# Mutating a minibinder against an RND transporter from Herbaspirillum aquaticum

Target sequence: MTDGSTLVAAPQTLVANEHGGDMVQGEVLEVDRDFAKVIIKHHALVGLGMPAMTMAFSVPDTAVLDSLQAGAHIKFLAQIAPHGLAIAKIELVRD

Starting binder, 92 residues: LIVNVLRFEDGKVYIIIAVPIGKGIYEPFVWVVPEDKVDEALKKIKEIYRNSPSKEIEKKVEKEFIKMGFKYPEEPINYPNEIHEVETFVFQ

A model of the two together, with the target as the first chain:
């Protein structure tokens, strides 16, 4: 009944102004070890047209998954994968 | 609901559908869609979104997209190096 926000329904075309493959900052909010997924509150994924938001990512590399915990600050590279988005690379950020 | 159409330099087109799953969290899923079917795919996603609870969207899209001949990506792809155009649609 009530709409609390107005969103743009028109297509938006992005021009790549950054080097491809740049890692994006985020904070790990949850790690789902049973499904090998991680919930990340991340800065914009400009190459994907995603704003700063919170999304679920698959973590196919078990060693990477084991290194993550809620509260970690990271830089990561996302990739398109079967059935979703996955973590291709990750770095823990001290600050 | 956020839907992104990603056009790669090799001519492949991917549609990412980010579905809200609660707590402000989105879950994305991705399809390979021919360019000449993108408008039809977007119409189908919009129809499903309007008529389905969020938890059913992924499976309903899967069912329809398979019937339309679309496929999941077969291999992981590092999209930032190969994408030349992104269109973003936000459905209410």
């Amino acid at each position: 009944m009530t709409d609390g926000s107005t969103l743009v329904a028109a297509p938006q075309t992005l021009v790549a102004n950054e080097h491809g493959g740049d890692m994006v900052q985020g904070e790990v909010l949850e790690v789902d070890r049973d499904f090998a997924k991680v919930i990340i509150k991340h800065h914009a994924l400009v190459g994907l047209g995603m704003p700063a938001m919170t999304m679920a990512f698959s973590v196919p590399d078990t060693a990477v998954l084991d290194s993550l915990q809620a509260g970690a600050h990271i830089k990561f590279l996302a990739q398109i994968a079967p059935h979703g988005l996955a973590i291709a690379k990750i770095e823990l950020v001290r600050d | 609901l956020i839907v992104n159409v990603l056009r790669f330099e090799d001519g492949k087109v991917y549609i990412i559908i980010a579905v809200p799953i609660g707590k402000g969290i989105y879950e994305p899923f991705v399809w390979v869609v021919p360019e000449d079917k993108v408008d039809e795919a977007l119409k189908k996603i919009k129809e499903i979104y309007r008529n389905s609870p969020s938890k059913e969207i992924e499976k309903k899209v899967e069912k329809e997209f398979i019937k339309m001949g679309f496929k999941y990506p077969e291999e992981p792809i590092n999209y930032p190096n190969e994408i030349h155009e992104v269109e973003t649609f936000v459905f209410q």

The site on the target was largely nonpolar, spanning Leu48, Met50, the Met53–Ala56 strand, Ile80 and a loop around Leu14. The binder met it with four strands and a long loop, through side-chain packing, backbone hydrogen bonds and a salt bridge from binder Glu27 to target Lys37.

All structures and effects on binding were computed, and none was tested experimentally. Each variant was compared with its parent, the best design up to that point. Mutations always refer to the binder.

## 1. Ile77Val

Ile77, in the long loop, made a backbone hydrogen bond with target Ile80. The predicted effect of valine was inconsequential, and the parent stayed. Val77 kept the bond and also packed against Ile80. A link between backbones probably did not need the extra carbon of isoleucine.

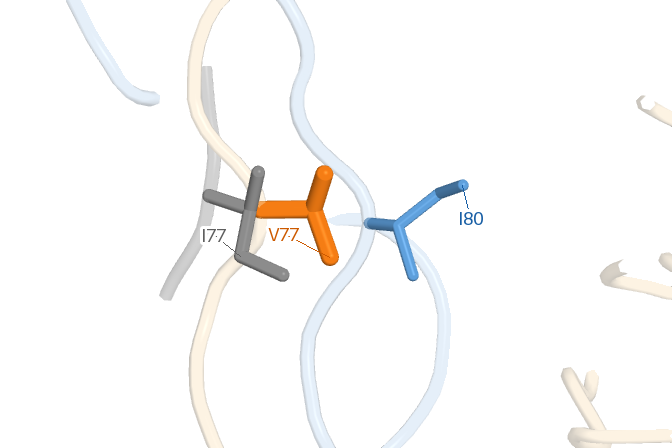
Ile77Val beside target Ile80, with the old side chain gray, the new one orange and the target blue. Throughout, dashed lines are the polar contacts of just the one model drawn; only those that persist from model to model count as bonds in the text.

## 2. Ile2Met and Pro76Tyr

Ile2, on the first strand, rested on target Met53, while Pro76, in the long loop, only grazed target Gln79–Pro82. The pair's effect on predicted binding was favorable, and this variant became the parent.

Met2 reached target Met50 and Pro51 as well as Met53. Tyr76 lay against target Pro60, Gln79, Ala81, Pro82 and Ala86. Flexible methionine and a broad aromatic ring both suit nonpolar surfaces and plausibly covered more of the target, but their contributions could not be separated.

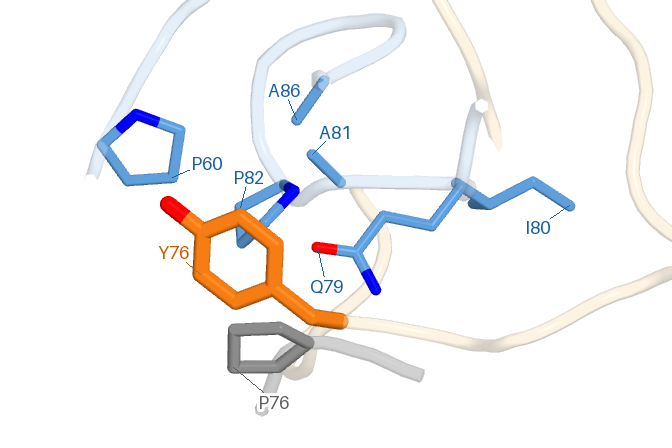
Pro76Tyr with target Pro60, Gln79, Ile80, Ala81, Pro82 and Ala86.

## 3. Arg50Asp and Glu75Asp

Arg50, in the binder's first helix, had no stable target contact, and Glu75, in the long loop, brushed target Ile80–Pro82. The variant was predicted to bind about as well as the parent and was set aside. Neither aspartate gained a contact, so even the charge reversal was probably too peripheral to matter.

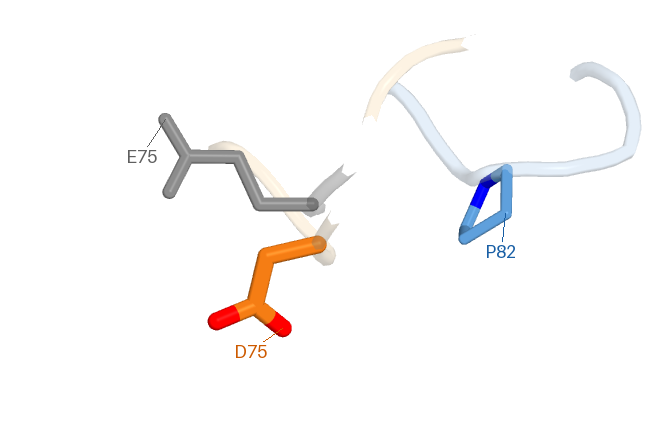
Glu75Asp near target Pro82.

## 4. Glu87Asp

Glu87, on the fourth strand, leaned on target Pro11. With aspartate there, modeled binding appeared unaffected, and the parent stayed. The shorter side chain lost steady contact with the target, suggesting that the packing on Pro11 had contributed little.

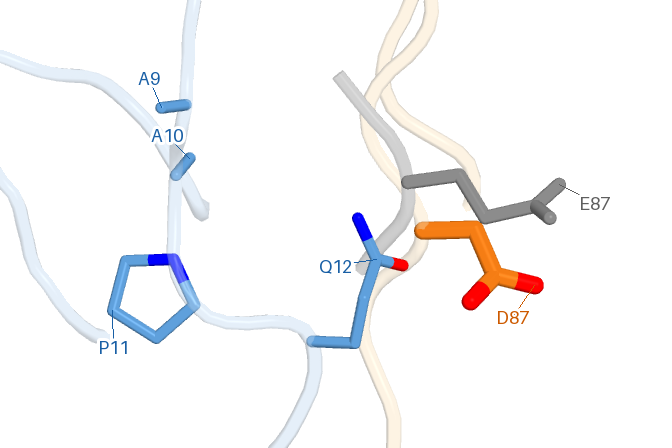
Glu87Asp with target Ala9, Ala10, Pro11 and Gln12.

## 5. Val86Met

Val86, on the fourth strand, packed on target Leu14 and shared a backbone hydrogen bond with target Gln12. Methionine left predicted binding neither stronger nor weaker and was not kept. Met86 gave up both interactions and settled on target Leu48, perhaps an even trade.

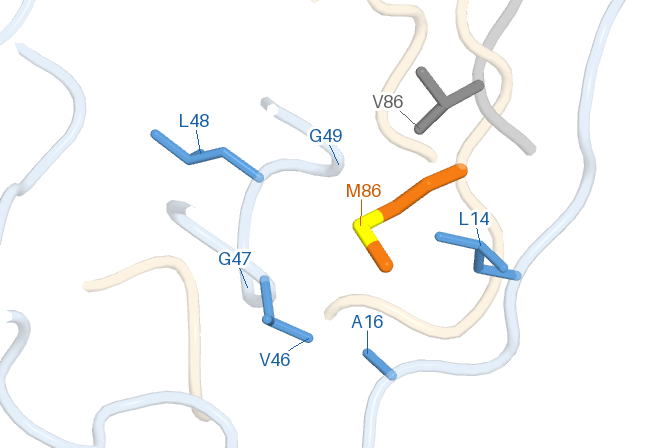
Val86Met with target Leu14, Ala16 and Val46–Gly49.

## 6. Ile77Tyr and Ile83Thr

In this parent, loop residue Ile77 both packed on target Ile80 and bonded to its backbone, while loop residue Ile83 touched target Leu14. The computed verdict on the pair was neutral, so neither was retained.

Tyr77 preserved both interactions. Thr83 moved to target Val15 and hydrogen-bonded to the backbone of target Ala16. Elsewhere, binder Asn4 gained packing on target Leu48 and Gly49, while binder Phe8 lost target Ile80 and binder Ile16 lost target Leu48. Such gains and losses may have canceled.

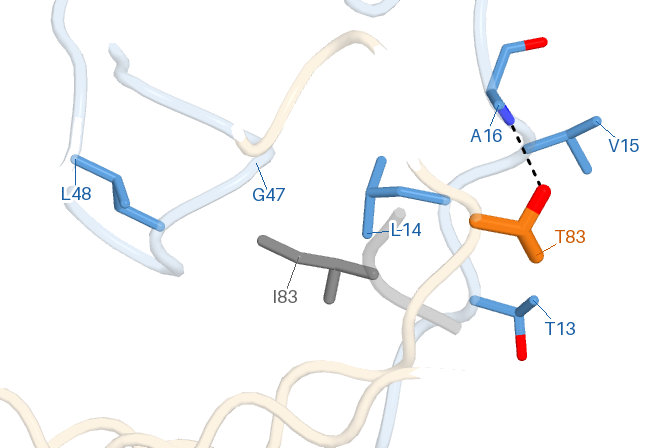
Ile83Thr with target Thr13–Ala16, Gly47 and Leu48.

## 7. Pro80Tyr

Pro80, in the long loop, sat against target Gly20. The effect of tyrosine on computed binding was beneficial, and the mutation joined Met2 and Tyr76 in a new parent.

Tyr80 covered both target Gly20 and Gly21. Glycines leave their backbone exposed, offering a surface on which a flat ring can lie, and this wider coverage was a likely source of the gain.

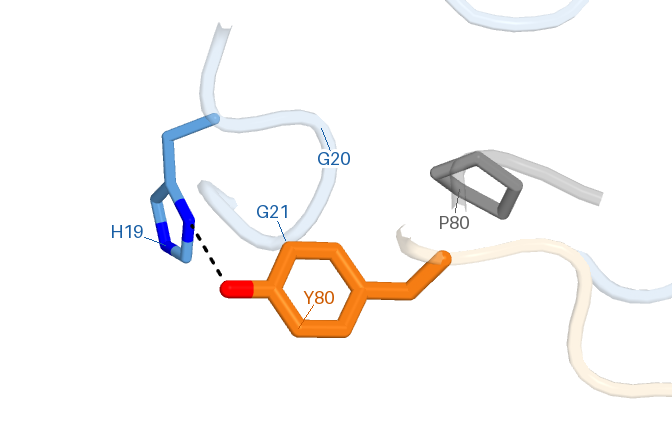
Pro80Tyr with target His19, Gly20 and Gly21.

## 8. Glu87Gln and Val90Ile

On the fourth strand, Glu87 packed on target Pro11 and Val90 skimmed target Ser5. The variant was expected to bind about as avidly as the parent and was dropped. Gln87 only grazed target Pro11 and Gln12, while Ile90 formed a backbone hydrogen bond with target Val8. That added bond at the edge of the site brought no evident net benefit.

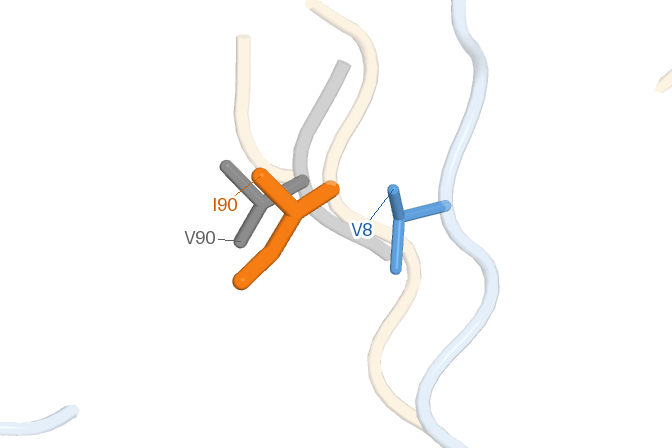
Val90Ile beside target Val8.

## 9. Glu75Phe

Glu75 made only glancing contact with target Ile80–Pro82. In the presence of phenylalanine, predicted binding appeared unchanged, and the parent stayed. Phe75 was just as loosely engaged, suggesting that an aromatic ring offered little where it did not settle onto the target.

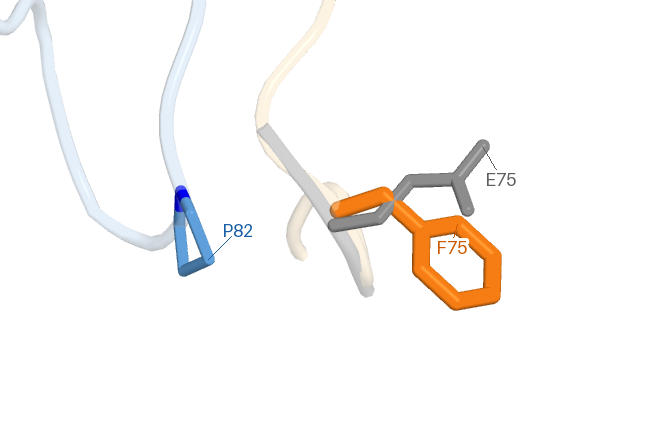
Glu75Phe near target Pro82.

## 10. Met2Ser and Tyr26Ser

Met2 covered target Met50, Pro51 and Met53. Tyr26, on the third strand, also packed on Met53 and made backbone hydrogen bonds with target Thr54 and Ala56. The two serines rendered the binder less potent in the prediction and were discarded.

Ser2 had no lasting target contact, and Ser26 kept the backbone bonds but lost the packing. Binder Val86 also lost contact with target Leu48. Uncovering the methionine-rich patch was the probable cost, although neither mutation could be blamed individually.

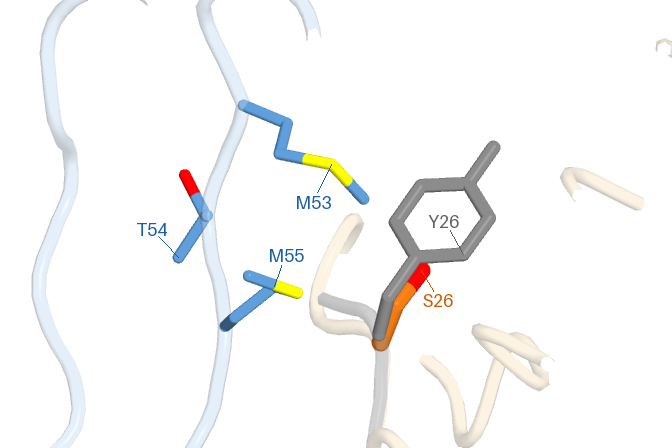
Tyr26Ser with target Met53, Thr54 and Met55.

## 11. Glu87Asn

Glu87 still rested on target Pro11. The modeled change on introducing asparagine was negligible, and glutamate stayed. Asn87 merely brushed target Pro11 and Gln12. Together with the aspartate and glutamine variants, this suggested that neither length nor charge mattered much here.

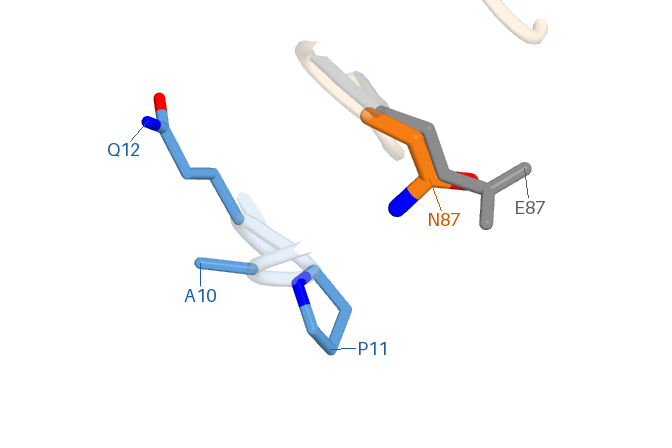
Glu87Asn with target Ala10, Pro11 and Gln12.

## 12. Leu6Glu

Leu6, on the first strand, packed against target Leu48. The effect of glutamate on predicted binding was detrimental, and the parent was retained.

Glu6 still touched Leu48 and added a hydrogen bond to the backbone of target Gly49, but the binder shifted on the target. Binder Ile16, Tyr76 and Ile77 lost their packing on target Met50, Ala86 and Ile80, respectively. A carboxylate is costly to strip of water, and one hydrogen bond probably could not repay placing it in nonpolar surroundings.

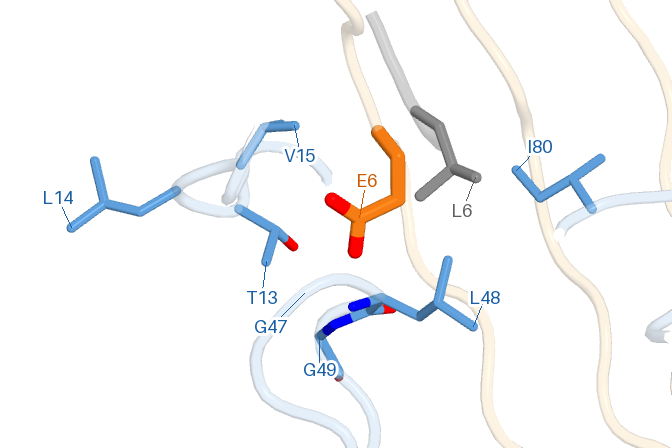
Leu6Glu with target Thr13–Val15, Gly47–Gly49 and Ile80.

## 13. Tyr14Pro and Val30Ile

Tyr14, on the second strand, and Val30, on the third, both touched target Ile80, and Val30 also met target Gly84. The variant was predicted to bind much like the parent and was not carried forward.

Pro14 kept its contact, and Ile30 extended to target Leu85. Binder Ile16 gained target Ile80 and new hydrogen bonds appeared elsewhere, but binder Leu6 lost target Leu48 and binder Tyr76 lost target Ala86. The interface seemed to have been rearranged without net gain.

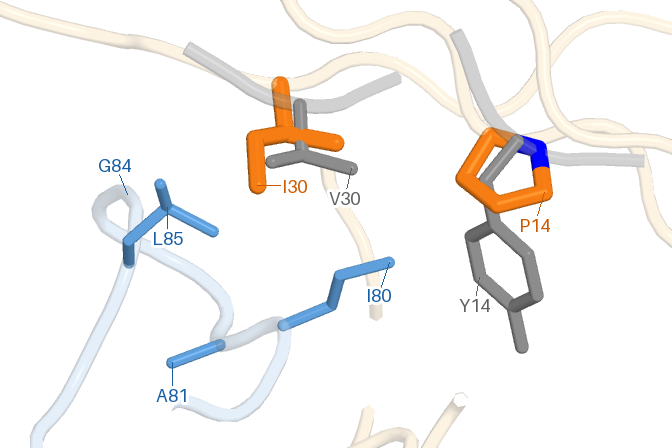
Val30Ile and Tyr14Pro with target Ile80, Ala81, Gly84 and Leu85.

## 14. Glu75Asp

Glu75, lightly touching target Ile80–Pro82, was this time changed to aspartate on its own. Computed binding appeared unaffected, and the parent stayed. Asp75 remained at the fringe, consistent with a position that contributed little whichever residue was tried.

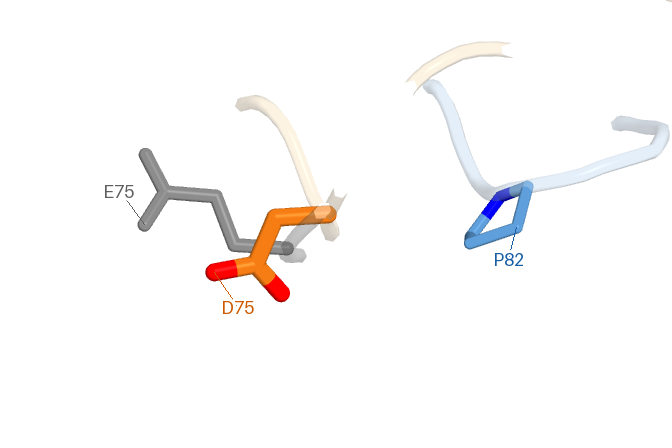
Glu75Asp next to target Pro82.

## 15. Thr88His and Phe89Val

On the fourth strand, Thr88 hydrogen-bonded to the backbone of target Gly49, and Phe89 grazed target Val8 and Ala9. The pair made the modeled binder neither more nor less potent and was not kept.

His88 replaced the bond with packing on Gly49, and Val89 had no steady contact. Binder Ile16 and Ile25 gained target Leu85 and Thr54, respectively, while binder Tyr14 lost target Ile80. The new packing may have offset the losses.

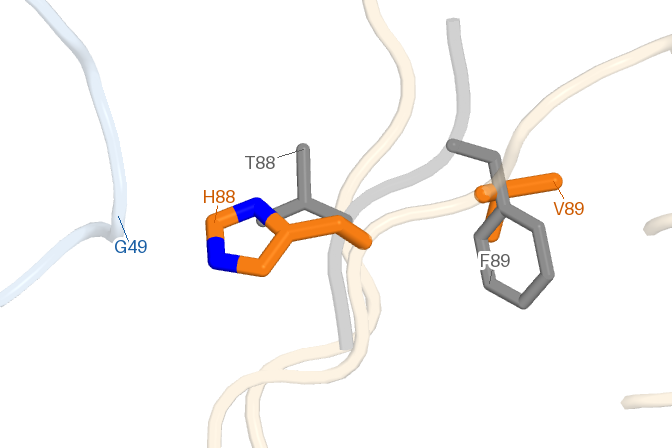
Thr88His and Phe89Val with target Gly49, the old binder superimposed on the new pose.

## 16. Glu85Gln

Glu85, on the fourth strand, lay loosely beside target Gln12 and Thr13. The predicted verdict on glutamine was no appreciable change, and the parent stayed. Gln85 brushed the same residues plus target Pro11, so the charge probably had little role.

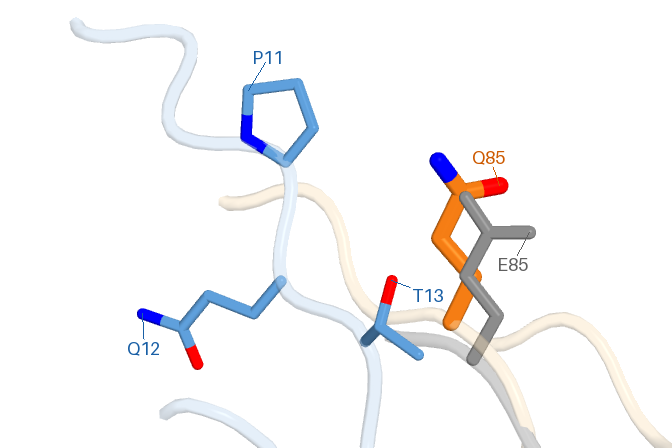
Glu85Gln with target Pro11, Gln12 and Thr13.

## The final design

The best design was variant 7, carrying Ile2Met, Pro76Tyr and Pro80Tyr. It was predicted to bind better than the starting binder, with a confidently modeled interface.

Final sequence: LMVNVLRFEDGKVYIIIAVPIGKGIYEPFVWVVPEDKVDEALKKIKEIYRNSPSKEIEKKVEKEFIKMGFKYPEEYINYYNEIHEVETFVFQ

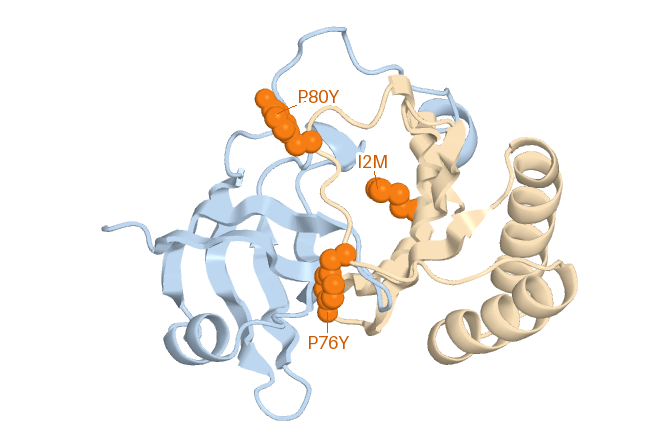
The final complex, with the target pale blue, the binder pale orange and side chains that differ from the start as orange spheres.

## What the target wants

The predictions favored broad nonpolar coverage. They supported tyrosine at binder position 80, over target Gly20 and Gly21, and leucine at position 6, against target Leu48. Evidence from paired mutations also favored tyrosine at 76, on the surface around target Pro82, and bulky side chains such as Met2 and Tyr26 over target Met53.

Binder Phe8, Tyr14, Val30, Pro73 and Ile77 surrounded target Ile80, and binder Tyr79 covered target Leu48 and Ala78. Backbone hydrogen bonds came from binder positions 26 and 77, the latter tolerating valine or tyrosine. The Glu27 salt bridge to target Lys37 persisted but was never probed.

The models argued against an acidic residue at binder position 6 and against shrinking positions 2 and 26 together to serine. Mutations at the peripheral positions 75, 85 and 87 made little difference, and an extra hydrogen bond did not by itself signal better predicted binding.